Q: The target is biotin--[acetyl-CoA-carboxylase] ligase from Archaea. Every structure and every binding outcome discussed here is computed by a model, and none has been measured in a laboratory.
Target sequence: MKFEIRRYKEVESTNDVAKELAMEGASEGTTVIAEKQTKGRGRYGKQWISPEGGVYLSIVLRPKIDPEESPKITFIAGVAVAKAIRELYNIDAKIKWPNDVLIREKKVCGILTEIKVTDLVNFVILGIGINANVKVEEFPREIREGATSLMKEVGKEIDIDKLIDKVLKNIEFYYSIFKKDGFDRILQEWSKLSATLWRKVRITTKSGTVEGTAIGIDKNGSLIVETSERKIERVIAGECFHL
Starting nanobody, with both chains numbered sequentially: QVQLVESGGGLVQAGDSLRLSCAASGRTDSIYFMAWFRQAPGKEREFVAAILWLFDVTYYADSVRGRFTISKDNAKNTVNLRMNSLKSEDTAIYYCAALEFTLKKDLPIEEIYLYWGQGTQVTVSS

In silico complex, binder last:
Amino acid sequence: MKFEIRRYKEVESTNDVAKELAMEGASEGTTVIAEKQTKGRGRYGKQWISPEGGVYLSIVLRPKIDPEESPKITFIAGVAVAKAIRELYNIDAKIKWPNDVLIREKKVCGILTEIKVTDLVNFVILGIGINANVKVEEFPREIREGATSLMKEVGKEIDIDKLIDKVLKNIEFYYSIFKKDGFDRILQEWSKLSATLWRKVRITTKSGTVEGTAIGIDKNGSLIVETSERKIERVIAGECFHL
Amino acid sequence: QVQLVESGGGLVQAGDSLRLSCAASGRTDSIYFMAWFRQAPGKEREFVAAILWLFDVTYYADSVRGRFTISKDNAKNTVNLRMNSLKSEDTAIYYCAALEFTLKKDLPIEEIYLYWGQGTQVTVSS
């Protein structure tokens, strides 16, 4: 896969720009990068705060997968970003299921995967937001204490282009492994980087709340939770809170 | 399908070391994790240590990190827990657990099973 970079100063959402390009037939690897977003999105209708200084990018992917396999792309991105941070800055970046990258329990990166389906997945928009040189103290109060930035953790301004290059190289590497050898190797790398496995968690889903010990990830990226009754529950999607 | 047999429990003094073993038998080629849990009287069962079977990646509860070591013996399908610098608060029944993924020909998704051993008592006297 080769990346075809489209740079913007400001967009509403890089995912929306990438989706429009994909609908017009843009090839796999088409990558939208913006310096800021005015309507950055997180999961479940939440906003991703996207001031100048962060990394905001979206990649068009065209994997041959069923819709229920789309969470696997989020795992690829989590591994790619966590590894990039570790390799560039020697910082213990970990992954919170399903889509957050953390440094010392604080969110530094969010991942939002959106799909277009006909019979199979037509394309995937892989959105990645990284708090690189952002000032977390200027974030809305309700998310400020749970957030960090690479600038804050490193103690100096970081080279955004170097970070983007490393993230894209890691995505290419792990996406090629996924296409060739399947999800098992991605899941193994993800497990090594997990902040969620073997932790007490509460997951809020559309159908209610699941609480227990996170003991595994299934072949499609669902969280496996051991409840207090020596039973397991399989959670496909939800908001995970580490307890 | 998977059967777990713990061994190595006993009575020891604070500061001593002890080694627990858990042997897995049956259909062991689909084990994903093996883990140790413990339960002291009047307390909830708590996680102690786990190992990702294929790659020897290990996880520890904060209360045991640096004192306990989980390892595996592939030849015998056995997971071991070496417990050093034991404290009275380590007194508990220790349970082995295994998480298995099983594919069946007629199912589009894997079946997931969590197996438990019967437990082995560890008592640490002051």
């Amino acid at each position: 896969m080769k990346f075809e970079i489209r740079r913007y100063k400001e967009v509403e959402s890089t995912n929306d720009v990438a989706k429009e390009l994909a609908m017009e037939g843009a090839s796999e690897g088409t990558t939208v990068i913006a310096e800021k977003q005015t309507k950055g999105r997180g999961r479940y209708g939440k906003q991703w705060i996207s001031p100048e200084g962060g990394v905001y990018l979206s990649i068009v992917l065209r994997p041959k997968i069923d819709p229920e396999e789309s969470p696997k792309i989020t795992f690829i991105a989590g591994v790619a970003v966590a590894k990039a941070i570790r390799e560039l800055y020697n910082i213990d970046a970990k992954i919170k299921w399903p889509n957050d990258v953390l440094i010392r329990e604080k969110k530094v990166c969010g991942i939002l995967t959106e799909i277009k389906v006909t019979d199979l997945v037509n394309f995937v928009i892989l959105g990645i937001g990284i708090n690189a040189n952002v000032k977390v103290e200027e974030f809305p109060r309700e998310i400020r204490e749970g957030a960090t930035s690479l600038m804050k953790e490193v103690g100096k301004e970081i080279d955004i282009d170097k970070l983007i290059d490393k993230v894209l190289k890691n995505i290419e590497f792990y996406y090629s492994i996924f296409k060739k050898d399947g999800f098992d190797r991605i899941l193994q790398e993800w497990s090594k980087l997990s902040a969620t496995l073997w932790r007490k968690v509460r997951i809020t889903t559309k159908s209610g709340t699941v609480e227990g010990t996170a003991i595994g990830i299934d072949k499609n990226g669902s969280l496996i939770v051991e409840t207090s009754e020596r039973k397991i529950e399989r959670v496909i999607a939800g908001e995970c809170f580490h307890l | 399908q998977v059967q777990l047999v713990e061994s190595g429990g006993g009575l020891v003094q604070a500061g001593d070391s002890l080694r627990l073993s858990c042997a897995a038998s049956g259909r062991t080629d689909s084990i994903y994790f093996m883990a140790w849990f413990r339960q002291a009287p009047g307390k909830e069962r708590e996680f102690v240590a786990a190992i990702l079977w294929l790659f020897d990646v290990t996880y520890y509860a904060d209360s045991v990190r640096g004192r306990f070591t989980i390892s595996k013996d592939n030849a015998k399908n056995t997971v071991n827990l070496r417990m050093n610098s034991l404290k009275s608060e380590d007194t508990a029944i220790y349970y082995c657990a295994a998480l298995e993924f099983t594919l069946k020909k007629d199912l589009p998704i894997e079946e997931i099973y969590l197996y438990w051993g019967q437990g082995t008592q560890v008592t640490v006297s002051s």
The first variant joins L54E, in the binder's CDR2 loop, with I109P, in its CDR3 loop. What happens?

A: Computed binding goes down by a large margin, so the starting design remains the best design so far. L54 has no steady contact with the target, and I109 only grazes the target's K219. With E54 and P109 in place, the model can't settle on a reliable way to dock the binder. The lost contacts are too slight to explain that. Proline is a rigid residue and may disturb the CDR3 loop, but this is an inference, and the pair doesn't show which swap does the harm.

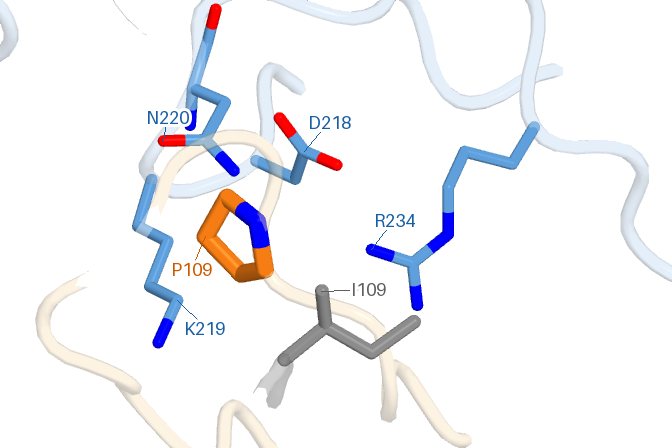
I109P laid onto the earlier design's pose, near target residues D218, K219, N220 and R234, with the old side chain gray, the new one orange and the target's residues blue. In every panel, a dashed line is a polar contact in that particular model; a bond that most other predictions lack is treated as absent in the text.

Q: Next, from the same starting design, comes Y32N + V57I + T102G + E111D. N32 is in CDR1, I57 in CDR2, and G102 and D111 are in CDR3. How does this variant fare?

A: Computed binding goes up, and all four swaps carry forward. Y32 rests against the target's G216, and N32 gives that contact up. V57 sits against K192 of the target, and I57 still does, with a slightly larger greasy side chain. Position 102 has no steady contact before or after, while D111 gains a faint touch on R234. Elsewhere in CDR3, the binder's backbone now hydrogen-bonds to K219 from L107 and to N220 from P108, replacing an earlier bond from P108 to K219. The resettled loop may be part of the gain, but no single swap can be credited.

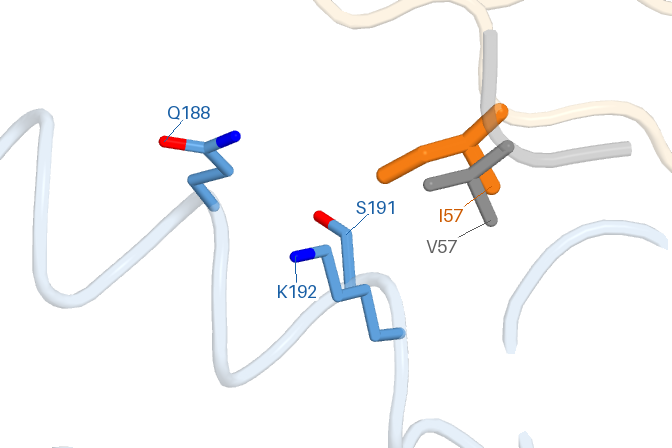
V57I beside target residues Q188, S191 and K192.

Q: Now two CDR3 swaps together, F101Y + E110G. What do they do to the best design so far?

A: They bring computed binding down sharply, and neither is kept. F101 lies against the target's I224. E110 does more: its side chain hydrogen-bonds to the backbone of K219 and lies along that residue, and its own backbone bonds to R234, although its negative charge also sits near D218. The variant has no dependable predicted pose. Glycine has no side chain with which to replace E110's contacts, which is a likely reason, but F101Y changes at the same time and its share is unknown.

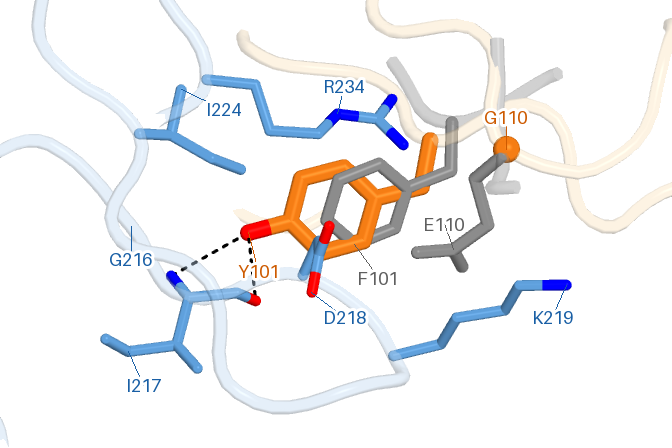
F101Y and E110G near target residues G216, I217, D218, K219, I224 and R234.

Q: F33E is a single swap in CDR1. Does a negative charge suit that position?

A: Not according to the model: computed binding goes down a long way, and F33 stays. F33 packs against W198 and I215 of the target, one aromatic and one greasy. With E33, the docking is no longer predicted with any confidence. The probable reason is that a charged side chain is poorly matched to such nonpolar neighbors.

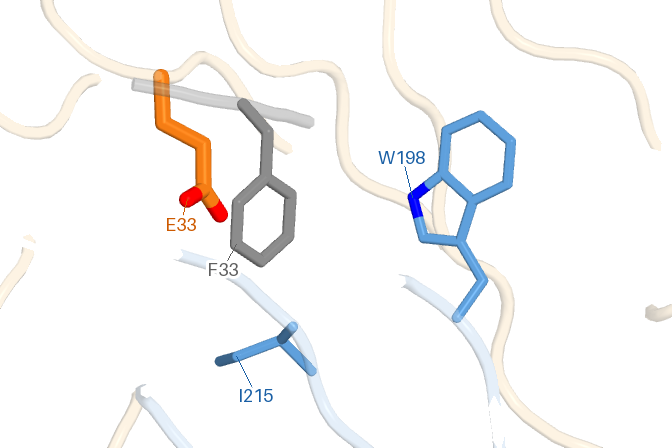
F33E facing target residues W198 and I215.

Q: The same position can take a small, uncharged side chain instead, F33S. What is the result?

A: Computed binding goes up, and S33 joins the best design so far. The contacts alone wouldn't suggest this, because S33 just brushes W198 and I215 where F33 packed firmly against both. One inference fits both swaps tried here: the spot accepts a small neutral side chain more readily than a charged one, and the large aromatic ring isn't essential.

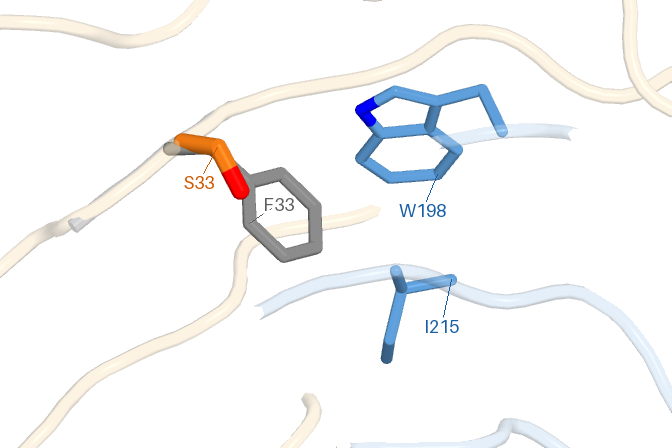
F33S facing target residues W198 and I215.

Q: I57E returns to CDR2, placing a negative charge near the positively charged K192. Does it pay off?

A: Computed binding goes down, though the binder still docks, and I57 is retained. I57 packs on both S191 and K192 of the target. E57 keeps only the contact with K192, and no salt bridge appears there despite the opposite charges. The likely cost is a greasy contact given up without a charge pairing in return.

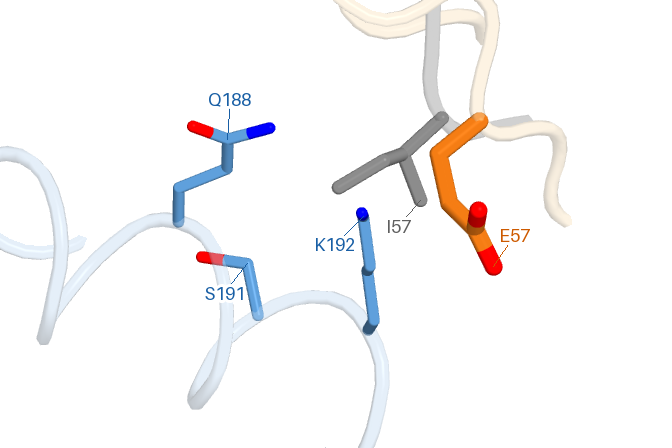
I57E beside target residues Q188, S191 and K192.

Q: In CDR3, L99S exchanges a greasy side chain for a small polar one. How does that compare with the best design so far?

A: It's far weaker in computed binding, and L99 is kept. L99 packs on the target's I215, and with S99 the model finds no trustworthy pose. Serine is smaller and more polar, so it probably can't fill the same greasy contact.

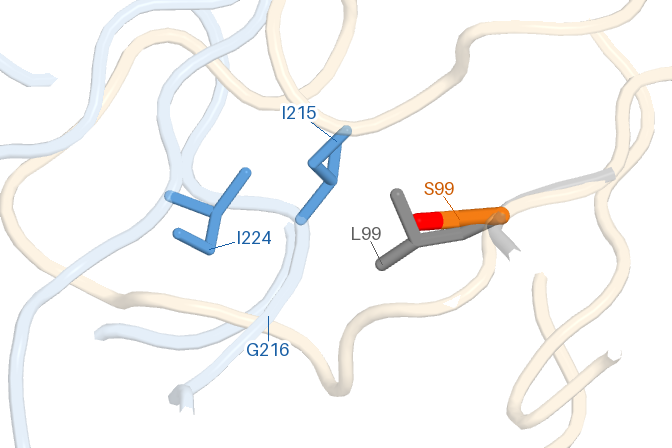
L99S laid onto the earlier design's pose, near target residues I215, G216 and I224.

Q: The next variant pairs F55H, in CDR2, with F101R, in CDR3. Both swaps bring in polar side chains. What follows?

A: Computed binding goes down, and both phenylalanines stay. H55 still packs on the target's Q188 as F55 did, and adds a hydrogen bond to it. F101 packs on D218, whereas R101 hydrogen-bonds to the backbone of I217, with no salt bridge to D218. On paper these contacts look like a fair exchange, so they don't explain the drop, and the pair leaves open which swap is responsible.

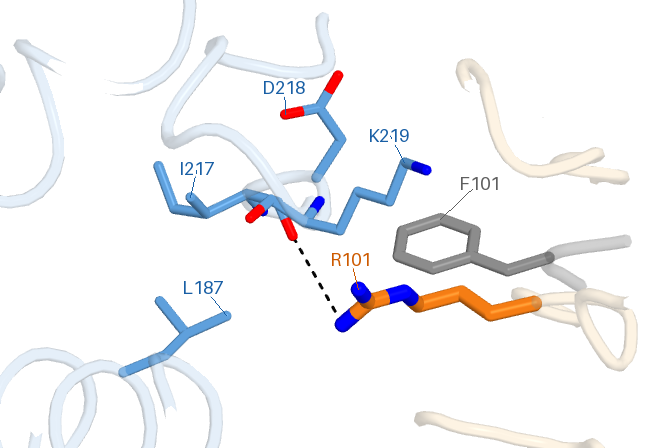
F101R near target residues L187, I217, D218 and K219.

Q: Position 55 changes again in F55G + Y113L, the second swap being in CDR3. Is the outcome different?

A: Computed binding stays about level, so the best design so far is unchanged and neither swap is adopted. G55 keeps only a trace of F55's contact with Q188. At 113, tyrosine and leucine alike lightly touch the target's I232. Meanwhile the binder's L54, unchanged itself, now packs on L187 and Q188. That new contact may make up for the lost ring, though this is an inference.

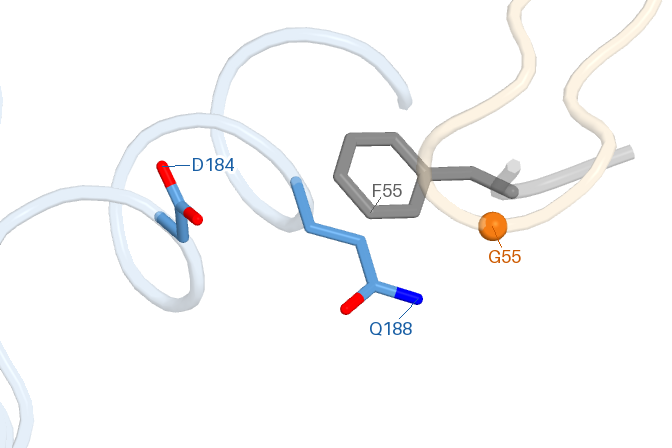
F55G near target residues D184 and Q188.

Q: P108E puts a negative charge in CDR3, near the target's K219. What does the model make of it?

A: Computed binding goes down heavily, and P108 remains. The proline side chain makes only light contact with K219 and N220, yet with E108 the predicted docking becomes unreliable. Opposite charge near K219 evidently isn't enough to help, and the contacts don't explain why the loss is so large.

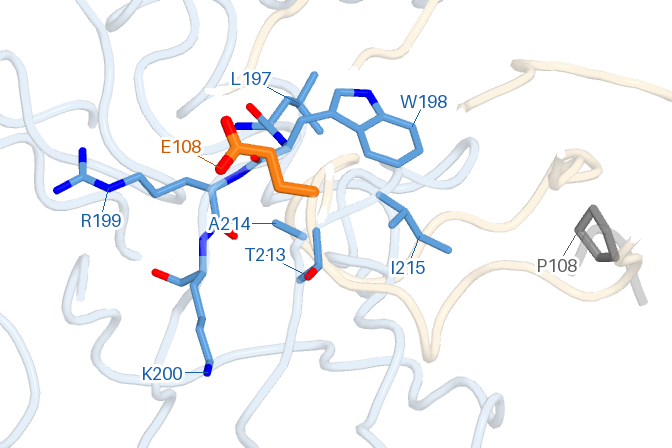
P108E laid onto the earlier design's pose, near target residues L197, W198, R199, K200, T213, A214 and I215.

Q: S30G, in CDR1, is combined with L54K, in CDR2. Neither S30 nor L54 has a steady contact in the best design so far. Does the variant change anything?

A: Yes, computed binding goes up, and both swaps carry forward. G30 is as free of target contacts as S30 was. K54, by contrast, forms a salt bridge with the target's D184, where L54 had nothing steady. Pairing opposite charges is the likelier source of the gain, but the two swaps aren't separated.

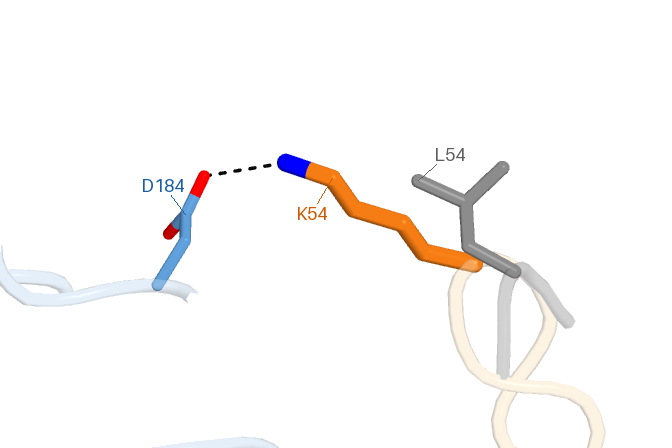
L54K reaching target residue D184.

Q: Four swaps arrive together: L52H + K54Q in CDR2 and L99K + D111E in CDR3. Where does this variant land?

A: Far below the best design so far in computed binding, and none of the four is kept. L52 just touches S191, K54 holds its salt bridge to D184, L99 packs on I215, and D111 grazes R234. The variant gives no clear pose in which to look for replacements. Q54 is uncharged and can't form that salt bridge, and K99 puts a charge where L99S alone already proves costly. Both are plausible contributors, but the shares can't be divided.

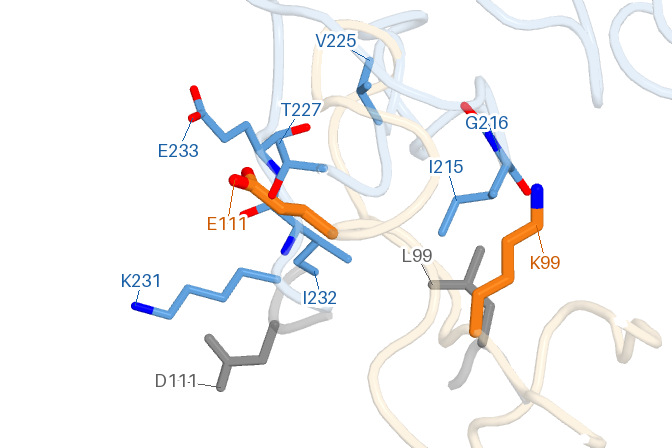
L99K and D111E laid onto the earlier design's pose, near target residues I215, G216, V225, T227, K231, I232 and E233.

Q: E110L tests position 110 by itself, swapping a charged side chain for a greasy one of moderate size. What is the effect?

A: Computed binding goes down by a wide margin, and E110 stays. This time no other swap shares the blame. E110's side chain bonds to the backbone of K219 and packs on that residue, and its backbone bonds to R234. L110 leaves the model without a credible pose. Leucine's side chain can't hydrogen-bond, so losing the bond to K219 is the likely reason, even though the swap also removes a negative charge from beside D218.

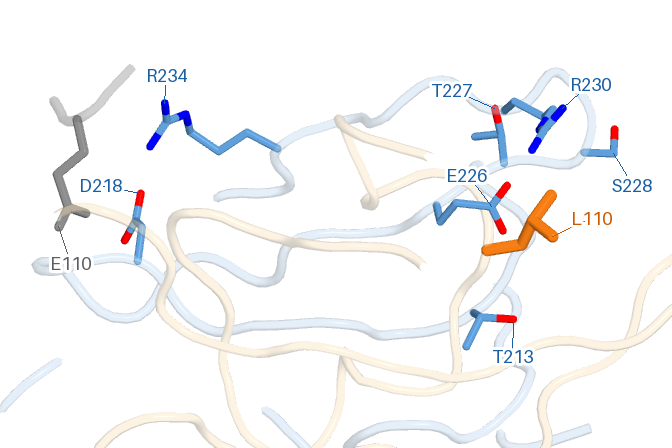
E110L laid onto the earlier design's pose, near target residues T213, D218, E226, T227, S228, R230 and R234.

Q: Another group of four: S33L + A35G in CDR1, Y59L in CDR2 and I112W in CDR3. How does it compare?

A: Computed binding goes down greatly, and all four are dropped. S33 brushes W198 and I215, and A35 packs on W198. Y59 hydrogen-bonds through its side chain to the backbone of S191 and packs on L197 and W198, while I112 packs on I224, I232 and R234. No firm pose survives. Leucine can't replace the tyrosine's hydrogen bond, which may contribute, but nothing here isolates one swap.

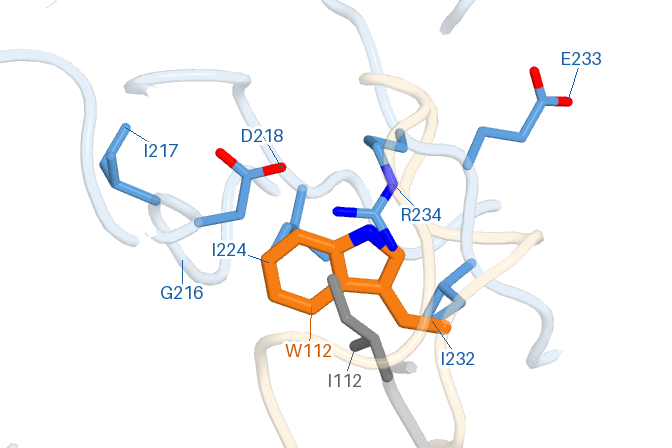
I112W laid onto the earlier design's pose, near target residues G216, I217, D218, I224, I232, E233 and R234.

Q: Which design stands at the end?

A: The best design overall is the one reached with S30G + L54K. Relative to the start it carries S30G, Y32N, F33S, L54K, V57I, T102G and E111D. Its computed binding is far above the starting design's, and its predicted pose is confident.
Final design: QVQLVESGGGLVQAGDSLRLSCAASGRTDGINSMAWFRQAPGKEREFVAAILWKFDITYYADSVRGRFTISKDNAKNTVNLRMNSLKSEDTAIYYCAALEFGLKKDLPIEDIYLYWGQGTQVTVSS

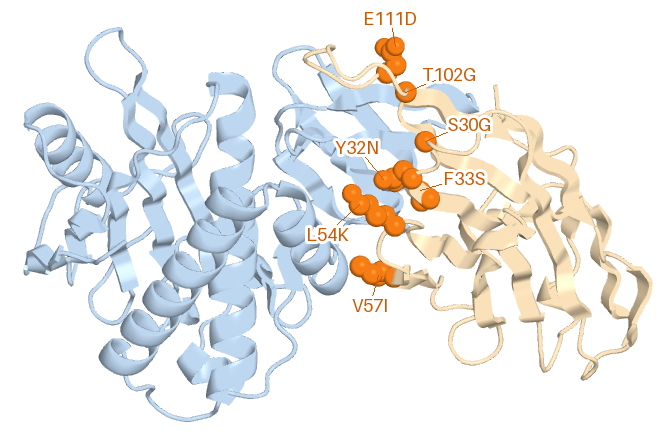
The whole final complex, with the target pale blue, the binder pale orange and the side chains that differ from the start shown as orange spheres.

Q: So what does this target want from a binder?

A: The predictions favor a greasy core with a few well-placed polar contacts around it. At the target's W198, the binder's A35, F37, F47, A50 and Y59 gather. Position 33, at the edge of this group, does better with small, neutral serine than with phenylalanine, and glutamate there is very costly.

In CDR3, L99 should stay greasy against I215: serine alone is very damaging, and lysine appears only in a failed group. I112 and L114 add greasy contacts near I232, but I112 is tested only within a group and L114 not at all.

E110 is the clearest polar requirement. Leucine alone fails there, and glycine fails alongside another swap. P108 is best left alone, since glutamate is very costly. F101 is less certain, as tyrosine and arginine were each tried only with a second swap.

In CDR2, position 57 favors a greasy side chain over glutamate, and position 54 probably favors a lysine that can pair with D184. Position 55 looks more tolerant, since glycine there, together with Y113L, costs nothing clear.

On the framework, E44 pairs with K200 and R45 with E226. Neither is tested, so keeping them is the cautious choice. The main things to avoid are charges against the greasy patches, and the assumption that an opposite charge nearby will always form a useful pair.